Engineer: The target is methylated-DNA--protein-cysteine methyltransferase from Eubacterium, with this sequence: MDNVSSEKLYYSVYDTFNDKVTIICNDDAVVGLKMGEVSVENGTCQRTPLMDKAVKELKEYLQGERKYFDVPLKLEGSEYQKKVWNIIRSIPYGKTITYKDVAIEMGKKKSFRAVGGAIGKNPLLIFVPCHRVIGLNGALTGYAGGIERKENLLKLEHAI

The starting design is an 84-residue minibinder: NSKKEGEELMYEEVKPMMKSEKQYEEMKEILEIELKDLAKILRKARKGDEAAKKELAEGIKDVANVLGLPRRIIKRMAELKAAQ

Backbone model:
């Protein structure tokens, strides 16, 4: 039983490019972006002006017209996860870093797979650009949206 | 011995997947740490621990992603380590 009284969550499905995405917001910020149609437990299926703005920015990004997002984001997760996701948010458009680079920045050389795990649990695909994190040898592995989509995003950005 | 030969063959298989000797050495350092941990989890999973089975699958995936290597290679290396 979820006994946490929290702000209301809203969600809706949008068509973007060749994909469907589910945007999840509270009153103040985008809190999730999932690929496909996803229902949100205890959320209201309803579009909001914040959602519409987020999708407009997403579409501009996907068309190569936007490099940075203006919509407010709220990251929810463990303190470890939030630290990892904030490092990922700092990766510039068109650049990549490795999972090892993230682990070094976390200061924990013995936590390589834990960094991989946190990156894989990114709740805000594209807005938090985990597609810019690549394997030690440069391989495009480990993307919640699929490797083909990761490759397309990196090509869009001219990062590969 | 046969299990040392298995480990050497696995490292020979992965060496060309790294783009430099430095990168290969970095991979070996990461694997030394992570395979010990995965082997412990694998032994628990073999005893029927369901939480360990899930943790093992996620761990193999995560190490594979970190290194840019196929999951099958990480799984095989963890199996060889666990047999020690």

Where do they meet?

Analyst: The site combines helical target residues, including Y99, K100, F112, R113 and G116, with loop residues such as K110, L136, N137 and T141. Every residue we discuss from 99 upward is the target's, and lower numbers are the binder's. The binder's second helix sets acidic side chains against K100 and R113, its third lies over Y99, F112 and R113, and the stretch from M17 to K19 meets N137. All structures and outcomes here are computed, so each verdict reflects a model's assessment of the interface and not a measurement.

Engineer: What does V66Y, in the third helix, do?

Analyst: It ranks far lower than the start, which remains the working design. V66 rests against Y99 and F112 while its backbone hydrogen-bonds to that of L136. With tyrosine, the binder cannot be placed reliably, so there are no new contacts to inspect. The large ring may be a poor fit where compact valine sits.

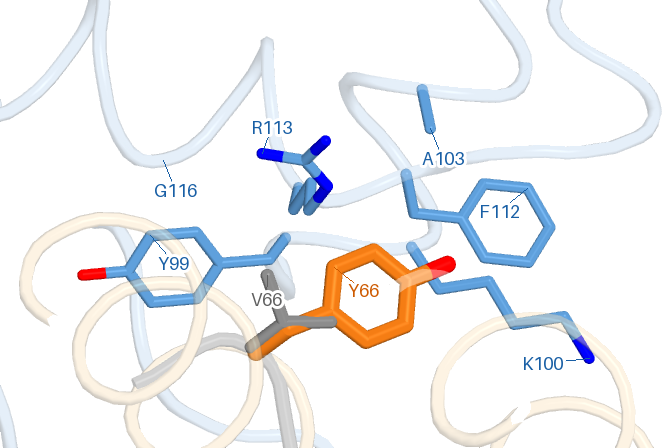
V66Y is shown near target Y99 and F112, with the old side chain gray, the new one orange and target residues blue. Here and below, any dashes link polar atoms that lie close in one sampled model; the text follows the consensus of the predictions, so the two can differ.

Engineer: And I33M, in the second helix?

Analyst: The ranking is about the same, so I33 stays. Isoleucine lies against K110, and the longer methionine reaches F112 as well. Elsewhere, D37 loses its salt bridge to R113, so the gain and loss may cancel.

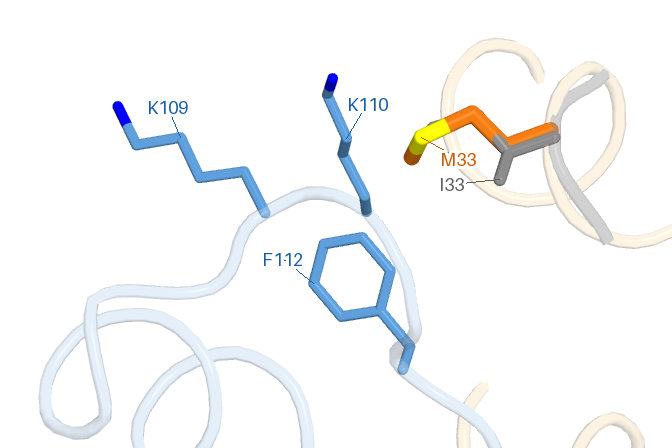
I33M is shown with target K109, K110 and F112.

Engineer: How does E26D, on the same helix, fare?

Analyst: It ranks higher and becomes the working design. Aspartate keeps glutamate's packing and salt bridge with K100 and adds contact with L136. Being one carbon shorter, it may hold the same charge in a snugger arrangement. The gain comes even though binder K22 now sits near the like-charged K100 and D62 loses contact with G116.

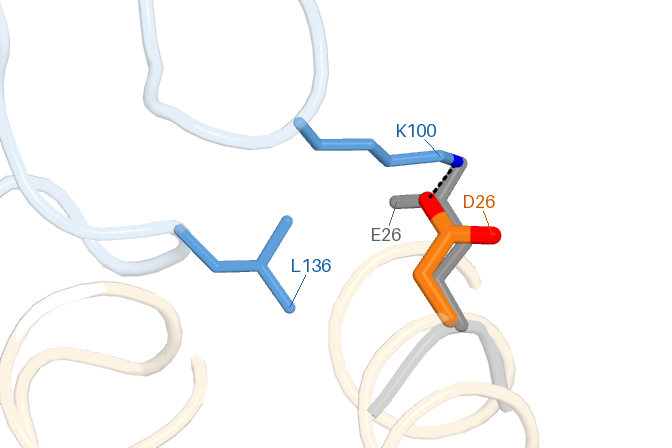
E26D is shown with target K100 and L136.

Engineer: What about M18F, in the loop after the first helix?

Analyst: That mutant is about level with the working design and is not kept. Methionine touches N137, while phenylalanine touches L136 too. However, K19 loses its hydrogen bond to the N137 backbone and N65 stops packing against T141, which may offset the ring's wider reach.

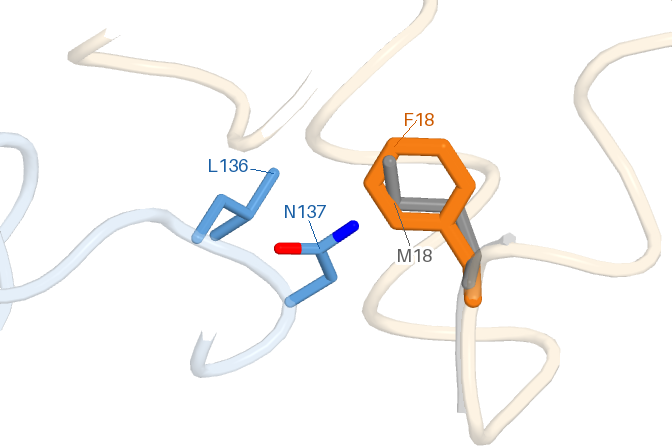
M18F is shown with target L136 and N137.

Engineer: What happens with I41S, in the second helix?

Analyst: It is predicted to destabilize the complex severely, so I41 stays. Isoleucine only grazes R113, yet the serine mutant has no dependable docked arrangement. So faint a contact doesn't explain the drop. Perhaps isoleucine supports the binder's own fold in a way that small, polar serine cannot.

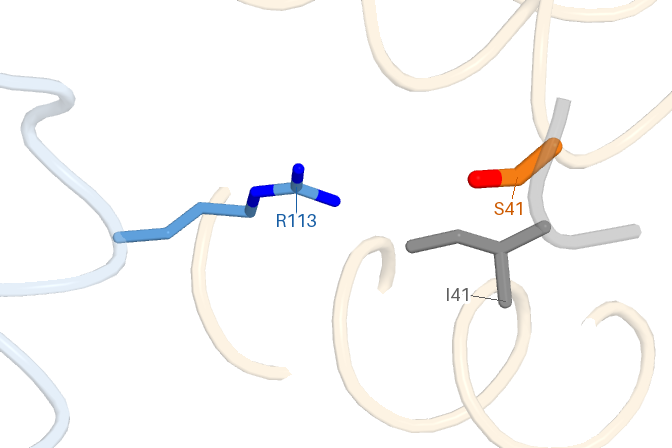
I41S is shown with target R113.

Engineer: And Q23I, near the beginning of that helix?

Analyst: It ranks lower, and glutamine is retained. Q23 hydrogen-bonds to the backbone of L136. Isoleucine lies against that residue, but its hydrocarbon side chain cannot form the bond. I infer that a polar link to this loop is worth more here than nonpolar contact.

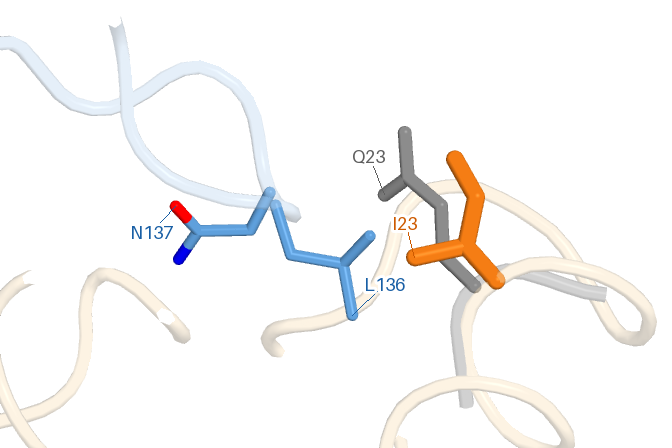
Q23I is shown with target L136 and N137.

Engineer: What does V63E do in the third helix?

Analyst: The mutant ranks far lower and is dropped. V63 packs against R113, whereas with glutamate the model finds no convincing placement for the binder. An acid beside arginine might look attractive, but if this position is tightly enclosed, burying a longer, charged side chain could cost more than a salt bridge would return.

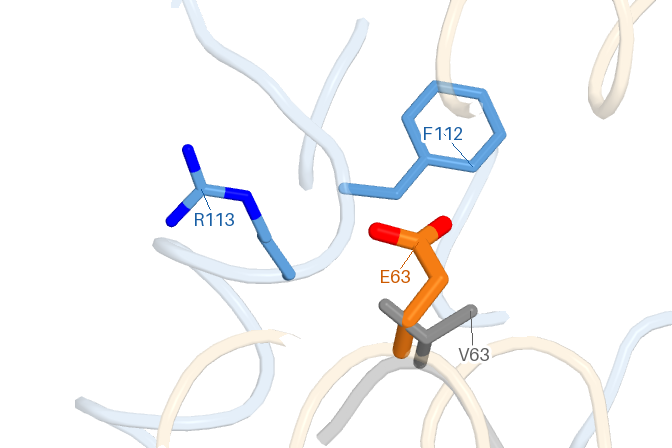
V63E is shown with target F112 and R113.

Engineer: And next door, D62N?

Analyst: This mutation is predicted to stabilize the complex, and it joins E26D in the working design. D62 lies against R113 without forming a salt bridge. Asparagine keeps that contact and restores the one with G116, while D37 now packs against R113 too. Since the arginine already has acidic partners in E34 and D37, a neutral amide of similar size may fit without crowding more negative charge around it.

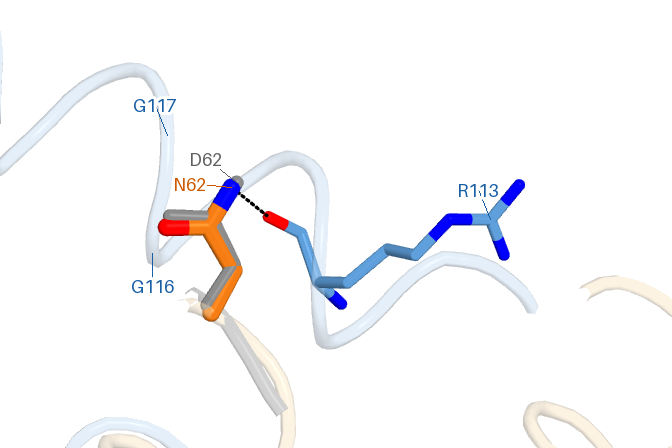
D62N is shown with target R113, G116 and G117.

Engineer: How does D37E, in the second helix, compare?

Analyst: It leaves the ranking essentially unchanged, so D37 stays. Aspartate has both packing and a salt bridge with R113, while the longer glutamate only brushes it. The contacts alone would suggest a drop, so this particular bridge may contribute little, at least while a negative charge remains nearby.

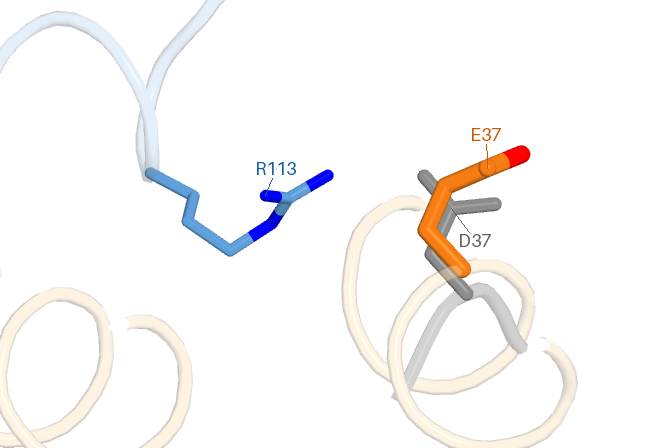
D37E is shown with target R113.

Engineer: What about E34L, one helical turn earlier?

Analyst: A large destabilization is predicted, and E34 is kept. The glutamate hydrogen-bonds to the backbones of F112 and R113, and also packs and forms a salt bridge with that arginine. Leucine offers bulk but none of the polar chemistry, and the mutant has no reliable position on the target. That suggests the carboxylate anchors the second helix.

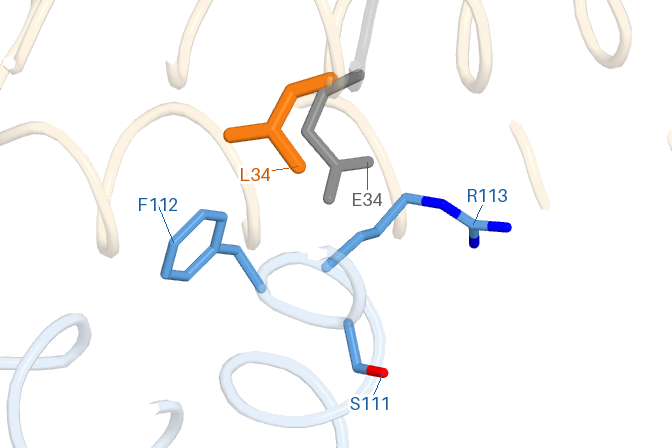
E34L is shown with target S111, F112 and R113.

Engineer: And K54A, in the third helix?

Analyst: It ranks about the same and is not carried forward. Neither lysine nor alanine makes a lasting contact with the target, which is consistent with this side chain mattering little to the interface.

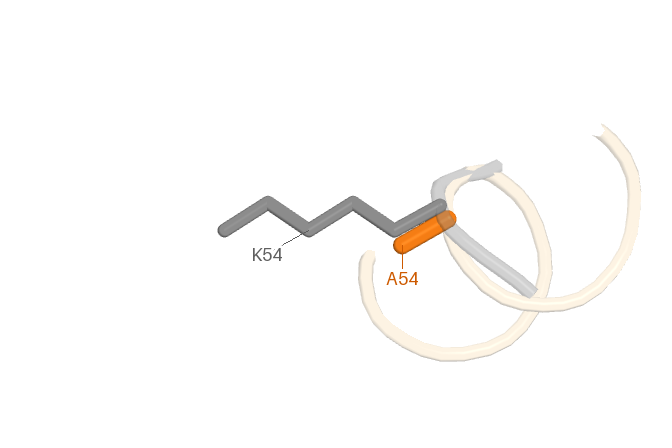
K54A is shown with no target residue close enough to be drawn.

Engineer: What comes of M27F, in the second helix?

Analyst: It falls far below the working design, so methionine stays. M27 makes only glancing contact with L136, and the phenylalanine mutant cannot be docked with confidence. The target contacts don't account for that. A rigid ring might disrupt packing within the binder that flexible methionine accommodates.

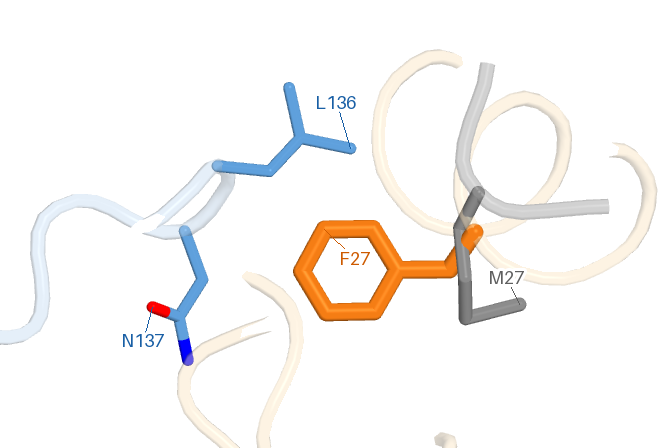
M27F is shown with target L136 and N137.

Engineer: And I30H, a turn further along?

Analyst: That mutant ranks far lower and is set aside. Both side chains lie against F112, and new contacts even appear: Q23 with N137, N65 with G142, and a hydrogen bond from E34 to S111. K22 also moves clear of K100. But D26 loses L136, and K19 loses its bond to the N137 backbone. Flat, polar histidine probably suits the face of F112 less well than isoleucine does, and may shift the surrounding interface.

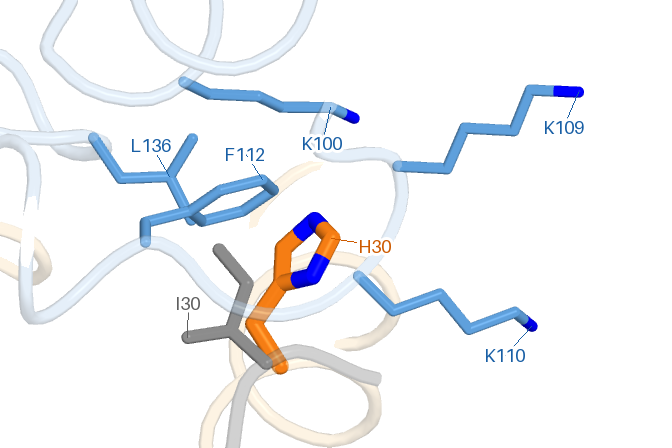
I30H is shown with target K100, K109, K110, F112 and L136.

Engineer: Back at position 34, what does E34G do?

Analyst: It is predicted to destabilize the complex greatly, and the working design keeps E34. Glycine has no side chain to bond with the F112 and R113 backbones or pair with the arginine, and no trustworthy complex emerges. It may also loosen the helix, but helix-friendly leucine fares badly too, so the missing carboxylate is the likelier shared cause.

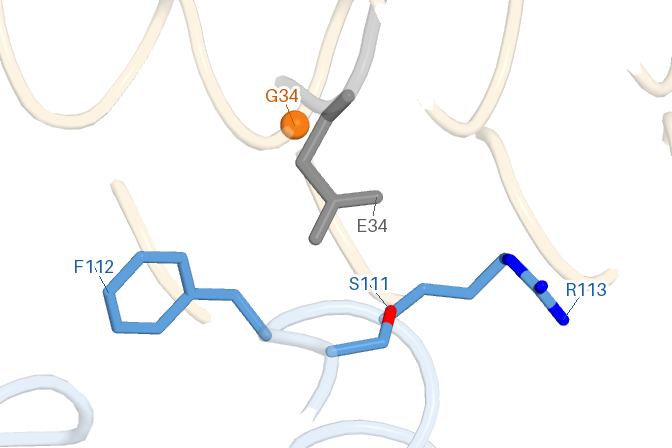
E34G is shown with target S111, F112 and R113.

Engineer: How does M18F fare now that D62N is present?

Analyst: Again there is no real change in rank, and M18 stays. The ring adds L136 to the existing N137 contact, and K19 again loses its bond to the N137 backbone. This time D37 also stops packing against R113. In both backgrounds, phenylalanine seems to trade some contacts for another.

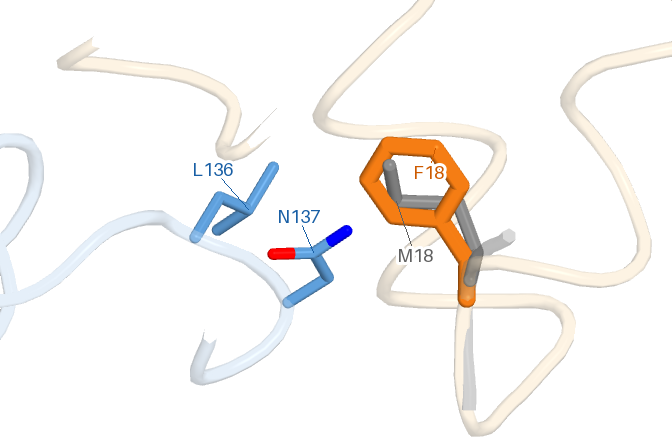
M18F is shown with target L136 and N137.

Engineer: What about Q23N, in the second helix?

Analyst: It ranks lower, so Q23 remains. Asparagine keeps the amide but only skims L136 and N137, without glutamine's bond to the L136 backbone. K19 swaps its hydrogen bond to N137 for simple packing, and D37 no longer packs against R113. Taken with Q23I, this suggests the position needs both a hydrogen-bonding group and the length to deliver it.

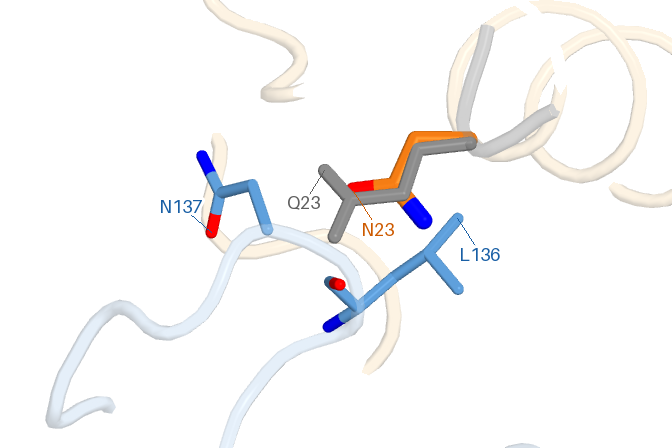
Q23N is shown with target L136 and N137.

Engineer: And V66Y on the current working design?

Analyst: It ranks far lower here as well, and valine stays. This time there is a modelled complex to examine. Tyrosine keeps valine's contacts with Y99 and F112 and the backbone bond to L136, and it reaches K100 and A103, while L67 gains contact with L136. Yet K19 loses its bond to N137, and D37 its packing against R113. The ring may be wedging into a space too small for it, touching more of the target while worsening the overall fit.

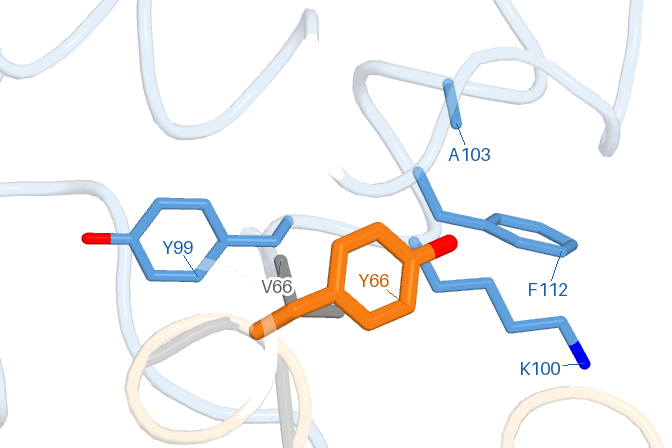
V66Y is shown with target Y99, K100, A103 and F112.

Engineer: What does A64Y, also in the third helix, do?

Analyst: The prediction is a strongly destabilized complex, so A64 is retained. Alanine scarcely reaches T141, whereas tyrosine packs against it, and both M27 and L67 come to rest on L136. Meanwhile N137 loses its hydrogen bonds with M17 and K19 and its contact with M18. The added bulk plausibly shifts the binder enough to pull that whole stretch away from the target loop.

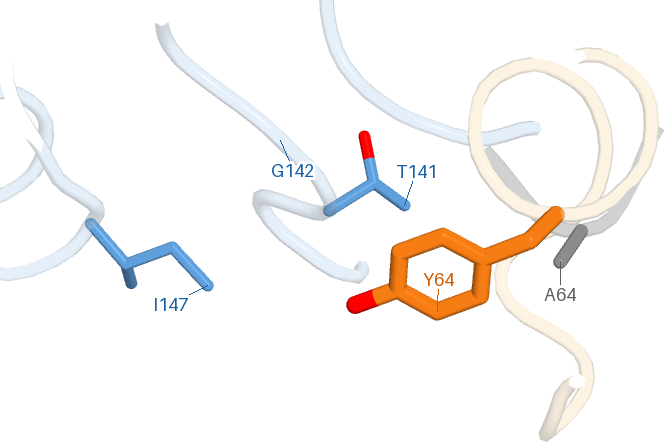
A64Y is shown with target T141, G142 and I147.

Engineer: Which design comes out best overall?

Analyst: The one carrying E26D and D62N, which ranks higher than the start and has a confidently predicted interface. Its sequence is: NSKKEGEELMYEEVKPMMKSEKQYEDMKEILEIELKDLAKILRKARKGDEAAKKELAEGIKNVANVLGLPRRIIKRMAELKAAQ

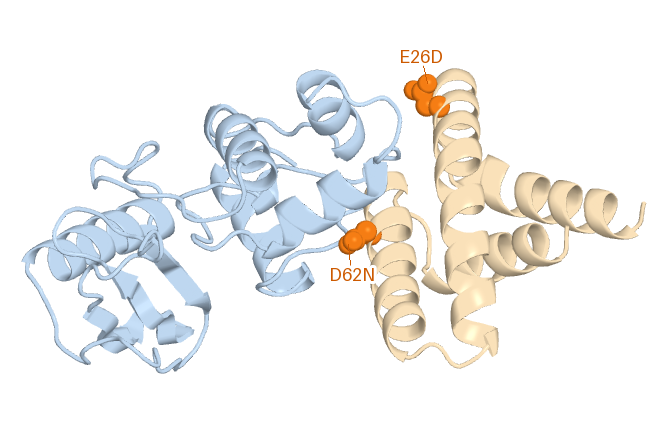
The final complex is shown with the target pale blue, the binder pale orange and the side chains changed by E26D and D62N as orange spheres.

Engineer: So what does this target want from a binder?

Analyst: The predictions favor precisely placed acids facing its basic residues: glutamate at binder position 34, for R113 and the adjoining backbone, and aspartate at 26, for K100 and L136. Negative charge is not favored everywhere around R113, since neutral asparagine is preferred at 62 and valine at 63, while either acid serves at 37.

They also favor modest, branched hydrophobic side chains against the target's aromatics, with I30 on F112 and V66 on Y99 and F112. Along the L136 and N137 loop, the preferred design keeps hydrogen bonds from Q23, K19 and the backbones of M17, V66 and G68. Positions 18, 33 and 54 tolerate the replacements tried, without benefit.

The predictions argue against removing the carboxylate at 34, making Q23 shorter or nonpolar, and introducing the rings tried at 27, 30, 64 and 66, even where contacts multiply. They also favor keeping M27, I41 and A64, which hardly touch the target but may hold the binder in the shape that fits it.